# Nanobody variants against a prolyl 4-hydroxylase domain protein

A lysine marked the site, its charged side chain rising from one of several strands that also carried tyrosines and valines and were bordered by loops. The target was a prolyl 4-hydroxylase alpha subunit Fe(2+) 2OG dioxygenase domain-containing protein, and the binder was a 115-residue nanobody. All structures were modelled, and all effects on binding were predicted from them rather than measured.

Target sequence: MPANVKTRVLFHSRRLNIYLVRYPEGHKVGPHVDMVSEGRLYKLNWVLAKPKAGGEFICDKNIFNLFGRLYLFRPDLYQHRVSKIERGNRWLLSFALTSGLHNSSRTVS

Starting nanobody: QLQLVESGGGLVQAGGSMRLSCAASRNVNFINRGWHRQAPGKQRELVAKIGGGGTYYADSVKGRFTISRDNTKNTVYLQMNSLKVEDTAVYYCAAISADSLQSYWGQGTQVTVSS

The two are predicted to dock like this:
Amino acid sequence: MPANVKTRVLFHSRRLNIYLVRYPEGHKVGPHVDMVSEGRLYKLNWVLAKPKAGGEFICDKNIFNLFGRLYLFRPDLYQHRVSKIERGNRWLLSFALTSGLHNSSRTVS
Amino acid sequence: QLQLVESGGGLVQAGGSMRLSCAASRNVNFINRGWHRQAPGKQRELVAKIGGGGTYYADSVKGRFTISRDNTKNTVYLQMNSLKVEDTAVYYCAAISADSLQSYWGQGTQVTVSS
């Protein structure tokens, strides 16, 4: 079955990126922590459509998590993963915000 | 597993040109790829980014630098023209995987611009 992850960039800037992603049946995301160059990375994820089975977001710590449907977390600090999608598709709207201290931290560093 | 490998750096005279390459070790669908740089004593800054949302350049390099990609080689390039001493830095490539939205970084390549 030739099911692929489909990703569309809805908005692209220096500090904010918005992605729409469709994850197909059989897909999983292994445990990881995101790399950043500087500052802090926040993600606000809105699961627009949950699969019929599987595809659960798992993270060591969330700032906010409403039933795995809408969640805010630090992917640069905490390990996270998504379990295998056993049936159906997972549609995700992801807001990735880079919050840097490089402008304000120049007086400190 | 996935590695980004930079090449093409070195020493160049001011006013000169240089092309950096960043090859991915596997054929991965990336939503964006980019170049950052870090000069001695300064914070790392985004230089250029290419992706599904278009192309971005830092103000300090607009008109002088061009980012491009060759998907058949899993490689992204940074063409740097009209180089200035201020462009001296370690240049790092970065990418975000479409499959996991995971970010990846290379080890960096030194660019030194002499007057």

Numbering ran sequentially along each chain, without an antibody scheme. The starting interface involved binder residues 98 to 103 of CDR3, along with I31 of CDR1, K49 of CDR2 and framework residues Q43, R44 and W105. Each step was made on, and compared with, the best design so far, called the template.

## Step 1: S103D

S103D in CDR3 likely made the nanobody a far looser binder than the template. The serine had hydrogen-bonded to the backbone of target M35, whereas the variant could not be placed reliably. Aspartate cannot donate a hydrogen bond as a hydroxyl does, and its charge may have been unwelcome beside that loop.

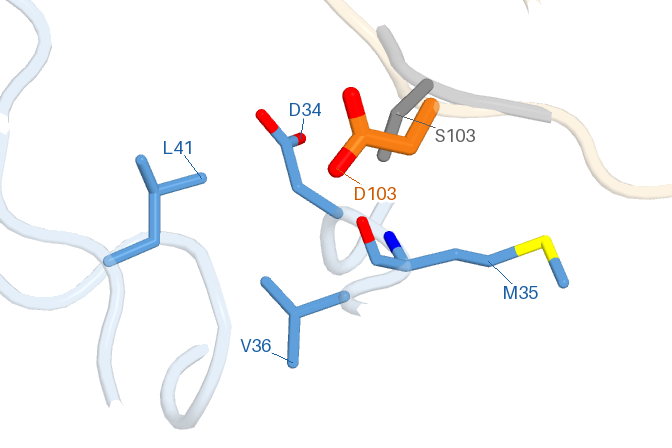
S103D laid onto the template pose, with the old side chain gray, the new one orange, and target D34, M35, V36 and L41 blue. Only one of the repeated predictions is pictured each time, with dashes for its possible hydrogen bonds; the text counts only contacts that most of the models share.

## Step 2: G51I and Y104S

With G51I in CDR2 and Y104S in CDR3, the nanobody was predicted to bind far better, and it became the template. G51 had made no steady contact, but isoleucine rested against target V9 and H12. Position 104 only grazed target M35 before and after, while neighbouring binder S103 gained a backbone-to-backbone hydrogen bond with M35. The added nonpolar packing was a plausible cause, although this step did not separate the two replacements.

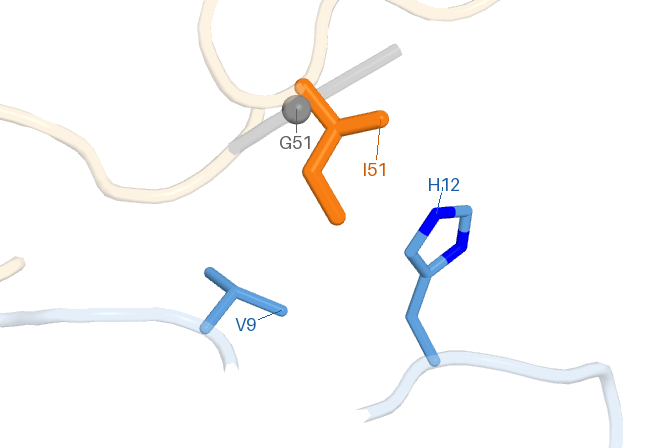
G51I beside target V9 and H12.

## Step 3: S100N and L101D

When S100N and L101D were introduced into CDR3, the computed verdict was severe impairment. S100 had lain against target V29, and L101 against Y19 and V21, with its backbone hydrogen-bonded to the site's lysine, K43. No dependable pose remained. Placing a carboxylate on an aromatic and aliphatic patch was probably costly, but the asparagine could also have contributed.

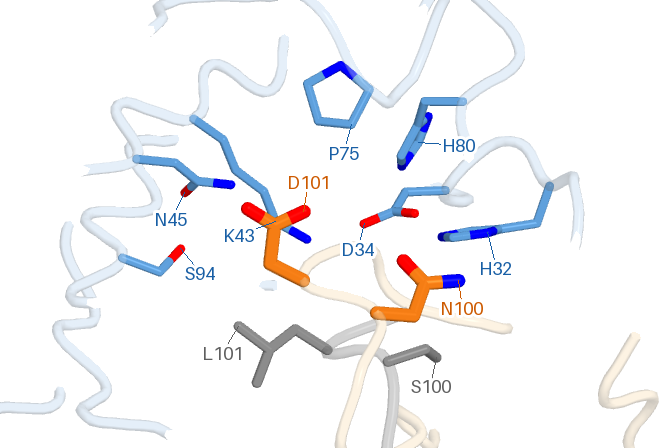
S100N and L101D laid onto the template pose, with target residues including H32, D34, K43 and S94.

## Step 4: Y56F

What Y56F did, basically, was leave predicted binding about as it was. Either ring at this CDR2 position leaned on target H12, suggesting that the hydroxyl added little in this pose. The template kept its tyrosine.

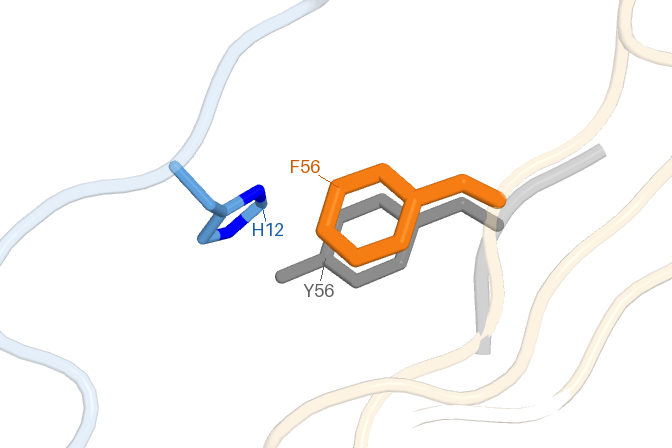
Y56F next to target H12.

## Step 5: L101W

The L101W replacement greatly decreased the binder's predicted affinity. The leucine's contacts with target Y19, V21 and K43 gave way to an uncertain placement of the whole nanobody. Tryptophan is also hydrophobic, so its broad, rigid ring system was the likelier problem.

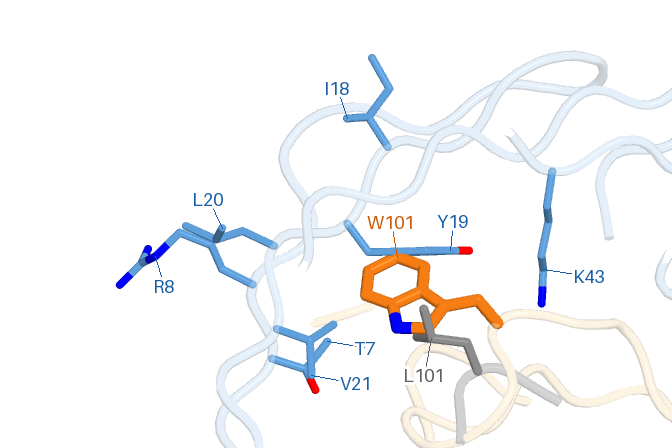
L101W superimposed on the template pose, near target T7, Y19, V21 and K43.

## Step 6: Q102P

Q102P in CDR3 likely made the binder neither tighter nor looser, and it was not kept. Glutamine had sat against target H32, while proline met Y19 in a different pose. The tie therefore compared two arrangements and did not show that proline suited the original one.

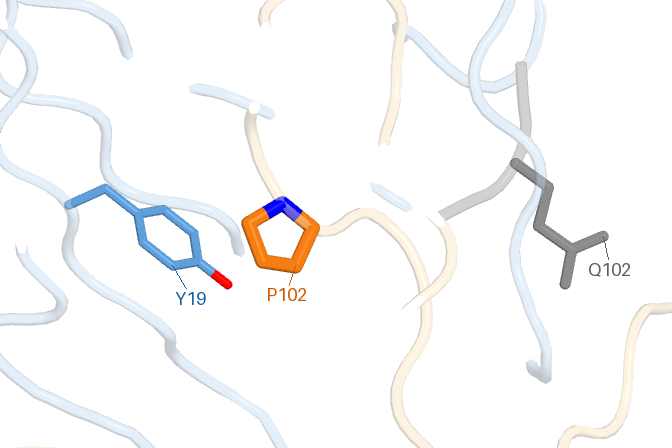
Q102P and target Y19, with the old binder laid onto the new pose.

## Step 7: I51N

With I51N, the nanobody was expected to bind worse. Packing against target V9 and H12 disappeared, and asparagine found no lasting contact of its own. Because the two side chains are similar in size, the result pointed to a need for nonpolar surface at position 51.

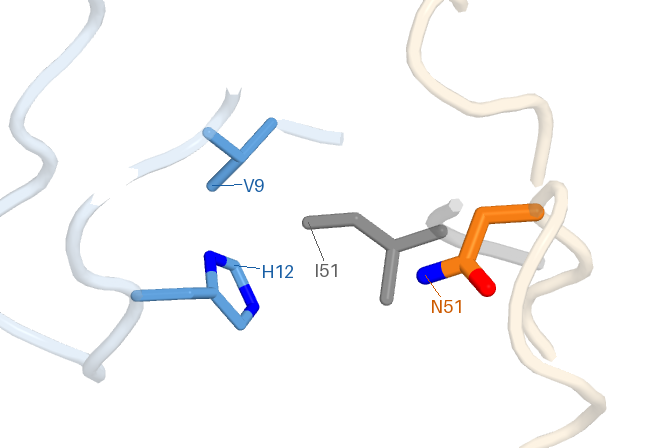
I51N with target V9 and H12.

## Step 8: A98T

When A98T was introduced into CDR3, the predicted verdict was impairment. The alanine's backbone had hydrogen-bonded to target T7, and threonine pressed against T7 without that bond. Its branched side chain may have kept the main chain from approaching as closely.

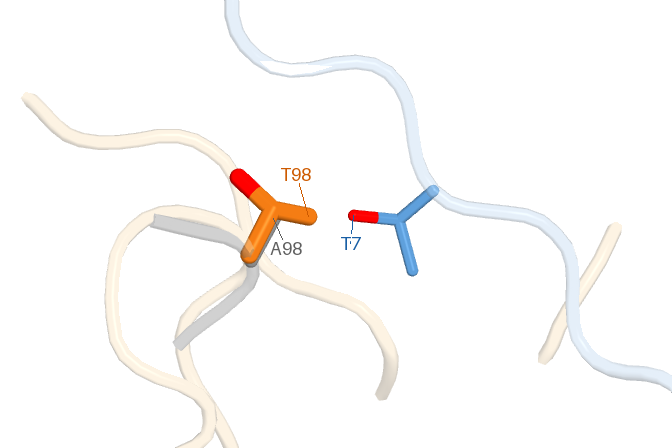
A98T beside target T7.

## Step 9: K49D and S103K

What K49D and S103K did together was reduce modelled binding. Position 49 in CDR2 only brushed target H12 with either residue. K103 kept the backbone-to-backbone bond with target M35 and added contact with D34, but lacked the serine's side-chain bond to the M35 backbone. Binder A98 also lost its bond to target T7. Those losses may have outweighed any benefit of a lysine near an aspartate, though neither replacement could be blamed alone.

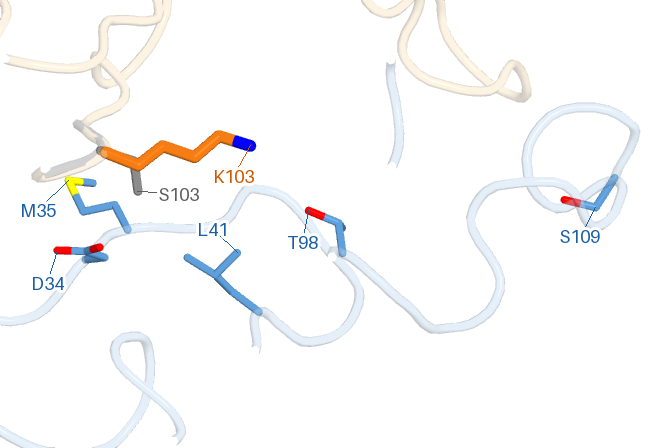
S103K among target residues including D34, M35 and L41.

## Step 10: S100F

The S100F change sharply lowered the binder's computed affinity. Serine had fitted against target V29, but with phenylalanine no trustworthy pose emerged. Although a valine can be a good partner for an aromatic ring, this part of CDR3 apparently had too little room for one.

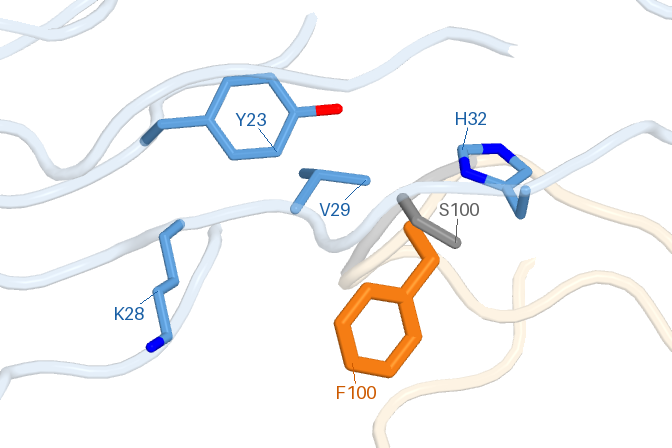
S100F with target Y23, K28, V29 and H32.

## Step 11: A98Y

A98Y likely made the nanobody a much looser binder. Tyrosine lay against target T7 and hydrogen-bonded to its backbone, but the bond from the binder's own backbone was gone. Threonine had lost the same bond with a milder penalty, which suggested that the cost grew with side-chain size.

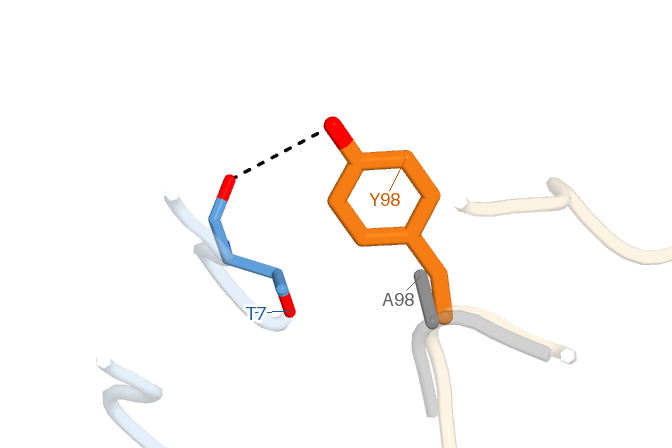
A98Y next to target T7.

## Step 12: I51R and D99W

With I51R and D99W, the nanobody was predicted to bind far worse. I51 had covered target V9 and H12, and the backbone of D99 in CDR3 had bonded to target H27. The variant had no convincing placement. Charge at position 51 or bulk at position 99 could have been responsible, and the contacts could not distinguish them.

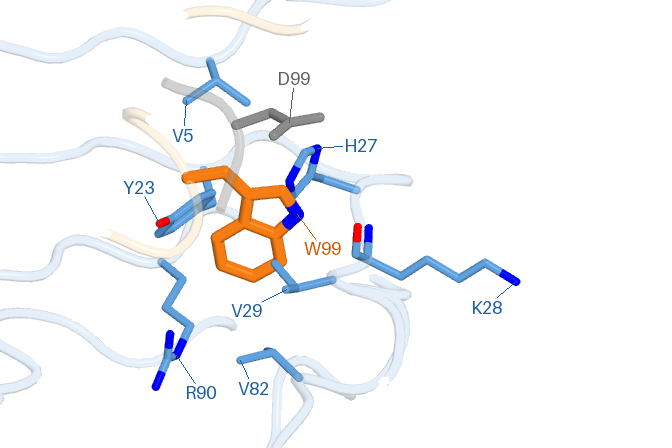
D99W laid onto the template pose, near target V5, Y23, H27 and V29.

## Step 13: I31L and L101V

When I31L and L101V were introduced, the computed verdict was again severe impairment. Both original residues had touched target Y19, with I31 of CDR1 also reaching T7 and L101 reaching V21. The pose became unreliable even though both replacements preserved hydrophobicity. Shape around Y19 therefore seemed to matter, at one position or both.

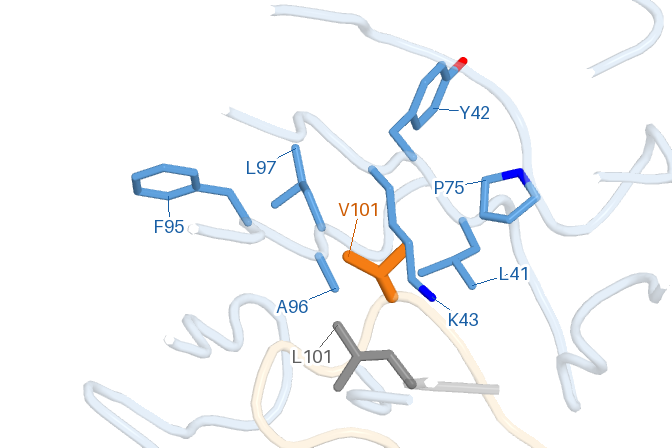
L101V superimposed on the template pose, with target residues including L41, K43 and F95.

## Step 14: L101R

What L101R did was cut predicted binding drastically. The leucine's seat on target Y19 and V21 was replaced by no well-defined arrangement. Arginine would have brought a long, positive side chain to a largely nonpolar patch near target K43. Together with the other variants at 101, this suggested a need for both the shape and the hydrophobicity of leucine.

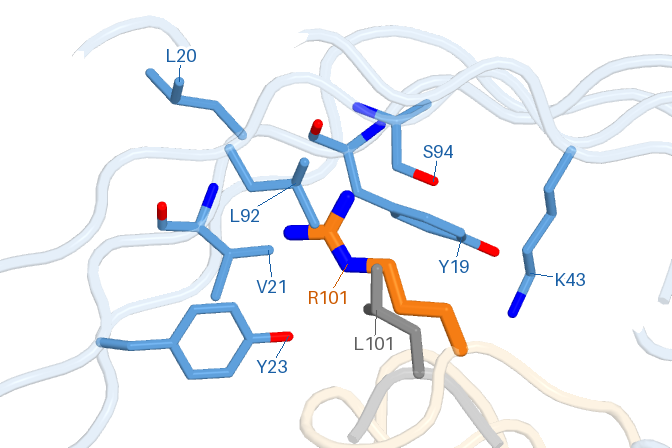
L101R laid onto the template pose, near target Y19, V21, Y23 and K43.

## Step 15: Q102R

The Q102R replacement increased the binder's predicted affinity and entered the template. Arginine kept the glutamine's contact with target H32 and also reached V29, plausibly through its greater length.

The pose shifted as well. Binder H36 gained a hydrogen bond to target S37, binder K49 gained one to the backbone of target S13, and I51 extended its packing to target N17. In exchange, binder S103 lost its bonds to target M35, and W105 left target S37. The benefit may thus have been spread across the interface.

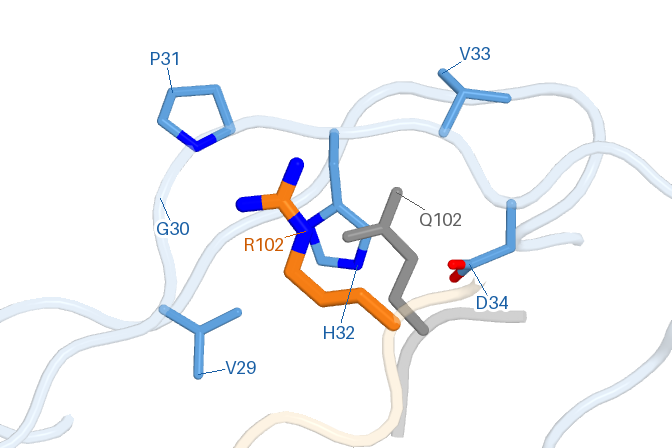
Q102R along the target loop from V29 to D34.

## Step 16: N32E

N32E in CDR1 likely made the nanobody a tighter binder, and it was carried forward. Asparagine had only skimmed target N17 and Y19, whereas glutamate hydrogen-bonded to N17. Its extra methylene probably brought an acceptor within reach of the target's amide. Elsewhere, binder S103 settled against target D34, and binder Y56 lost a bond to the backbone of target S13.

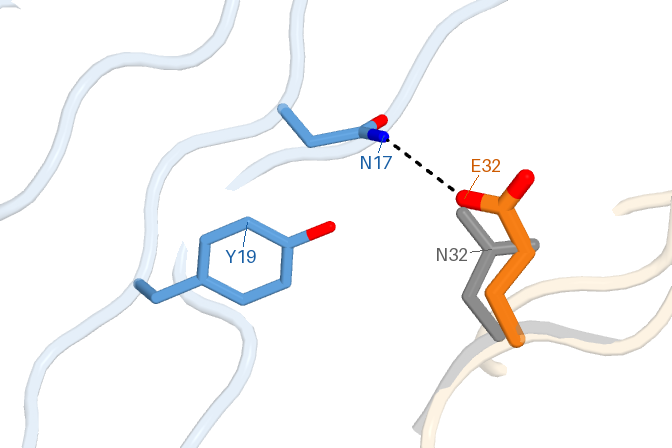
N32E beside target N17 and Y19.

## Step 17: I51T

With I51T, the nanobody was expected to bind far worse. By then isoleucine spanned target V9, H12, N17 and Y19, of which the smaller, more polar threonine retained only H12. Binder K49 also lost its packing and hydrogen bond at target R14, and binder Y56 lost its bond to the H12 backbone. Isoleucine appeared both to fill this patch and to help seat the rest of CDR2.

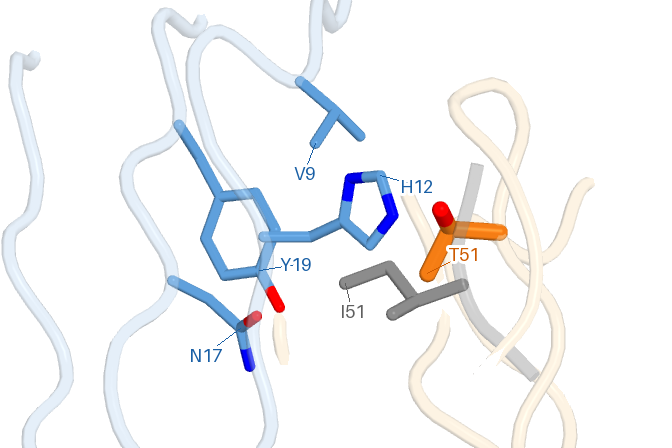
I51T with target V9, H12, N17 and Y19.

## Step 18: Y57D

When Y57D was introduced into CDR2, the predicted verdict was essentially no change. Both residues hydrogen-bonded to target R14 through their backbone, which probably explained why such different side chains were tolerated. Binder S103 lost its packing against target D34 without evident cost. The template kept Y57.

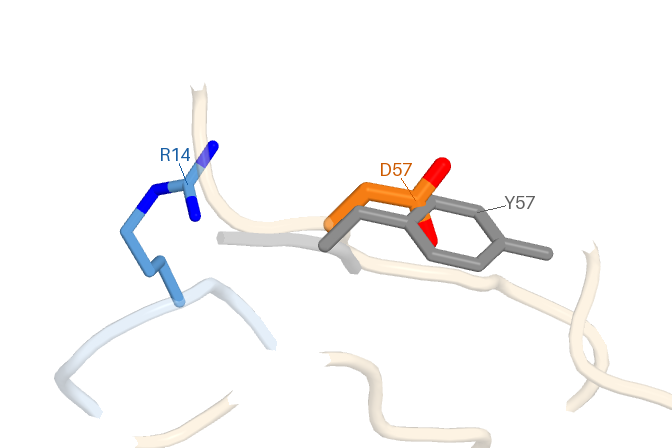
Y57D next to target R14.

## The final design

The best design overall came from step 16 and carried N32E, G51I, Q102R and Y104S. It was predicted to bind far better than the start, and its interface was modelled with confidence.

Final nanobody: QLQLVESGGGLVQAGGSMRLSCAASRNVNFIERGWHRQAPGKQRELVAKIIGGGTYYADSVKGRFTISRDNTKNTVYLQMNSLKVEDTAVYYCAAISADSLRSSWGQGTQVTVSS

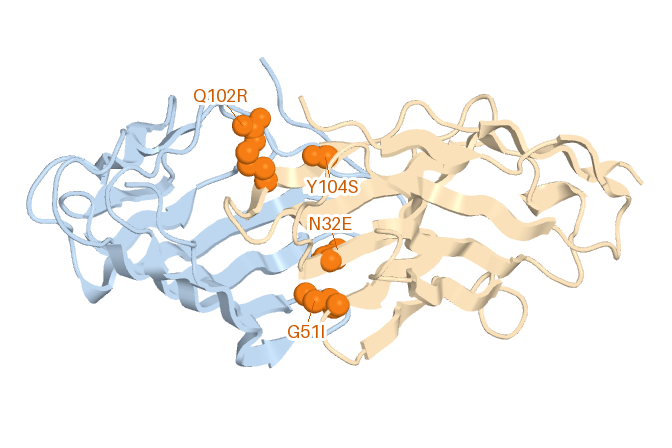
The final complex, with the target pale blue, the binder pale orange and the side chains that differ from the start as orange spheres.

## What the predictions favored

The predictions favored well-fitted aliphatic side chains on the target's strands: isoleucine at binder position 51 over V9, H12, N17 and Y19, and leucine at 101 on Y19 and V21, with its backbone bonded to K43. They also favored small residues nearby in CDR3, namely alanine at 98 beside target T7 and serine at 100 beside target V29.

Longer polar side chains helped where they reached a partner, as glutamate at 32 did with target N17 and arginine at 102 did with target V29 and H32. Serine remained the preferred residue at 103, ending up bonded to target D34. Around these, binder K49, Y56, Y57 and D59 engaged target H12 to R14, including a D59 salt bridge to R14, while framework H36, R44 and W105 met target M35 to E38. Most of those surrounding contacts were not tested individually, and Y56F and Y57D made little difference when tried.

The changes to avoid were polar residues at 51, added bulk at 98 or 100, aspartate at 103, and tryptophan or arginine at 101. Even the conservative pairing of I31L and L101V fared far worse, so the predictions favored preserving side-chain shape as well as hydrophobicity around target Y19.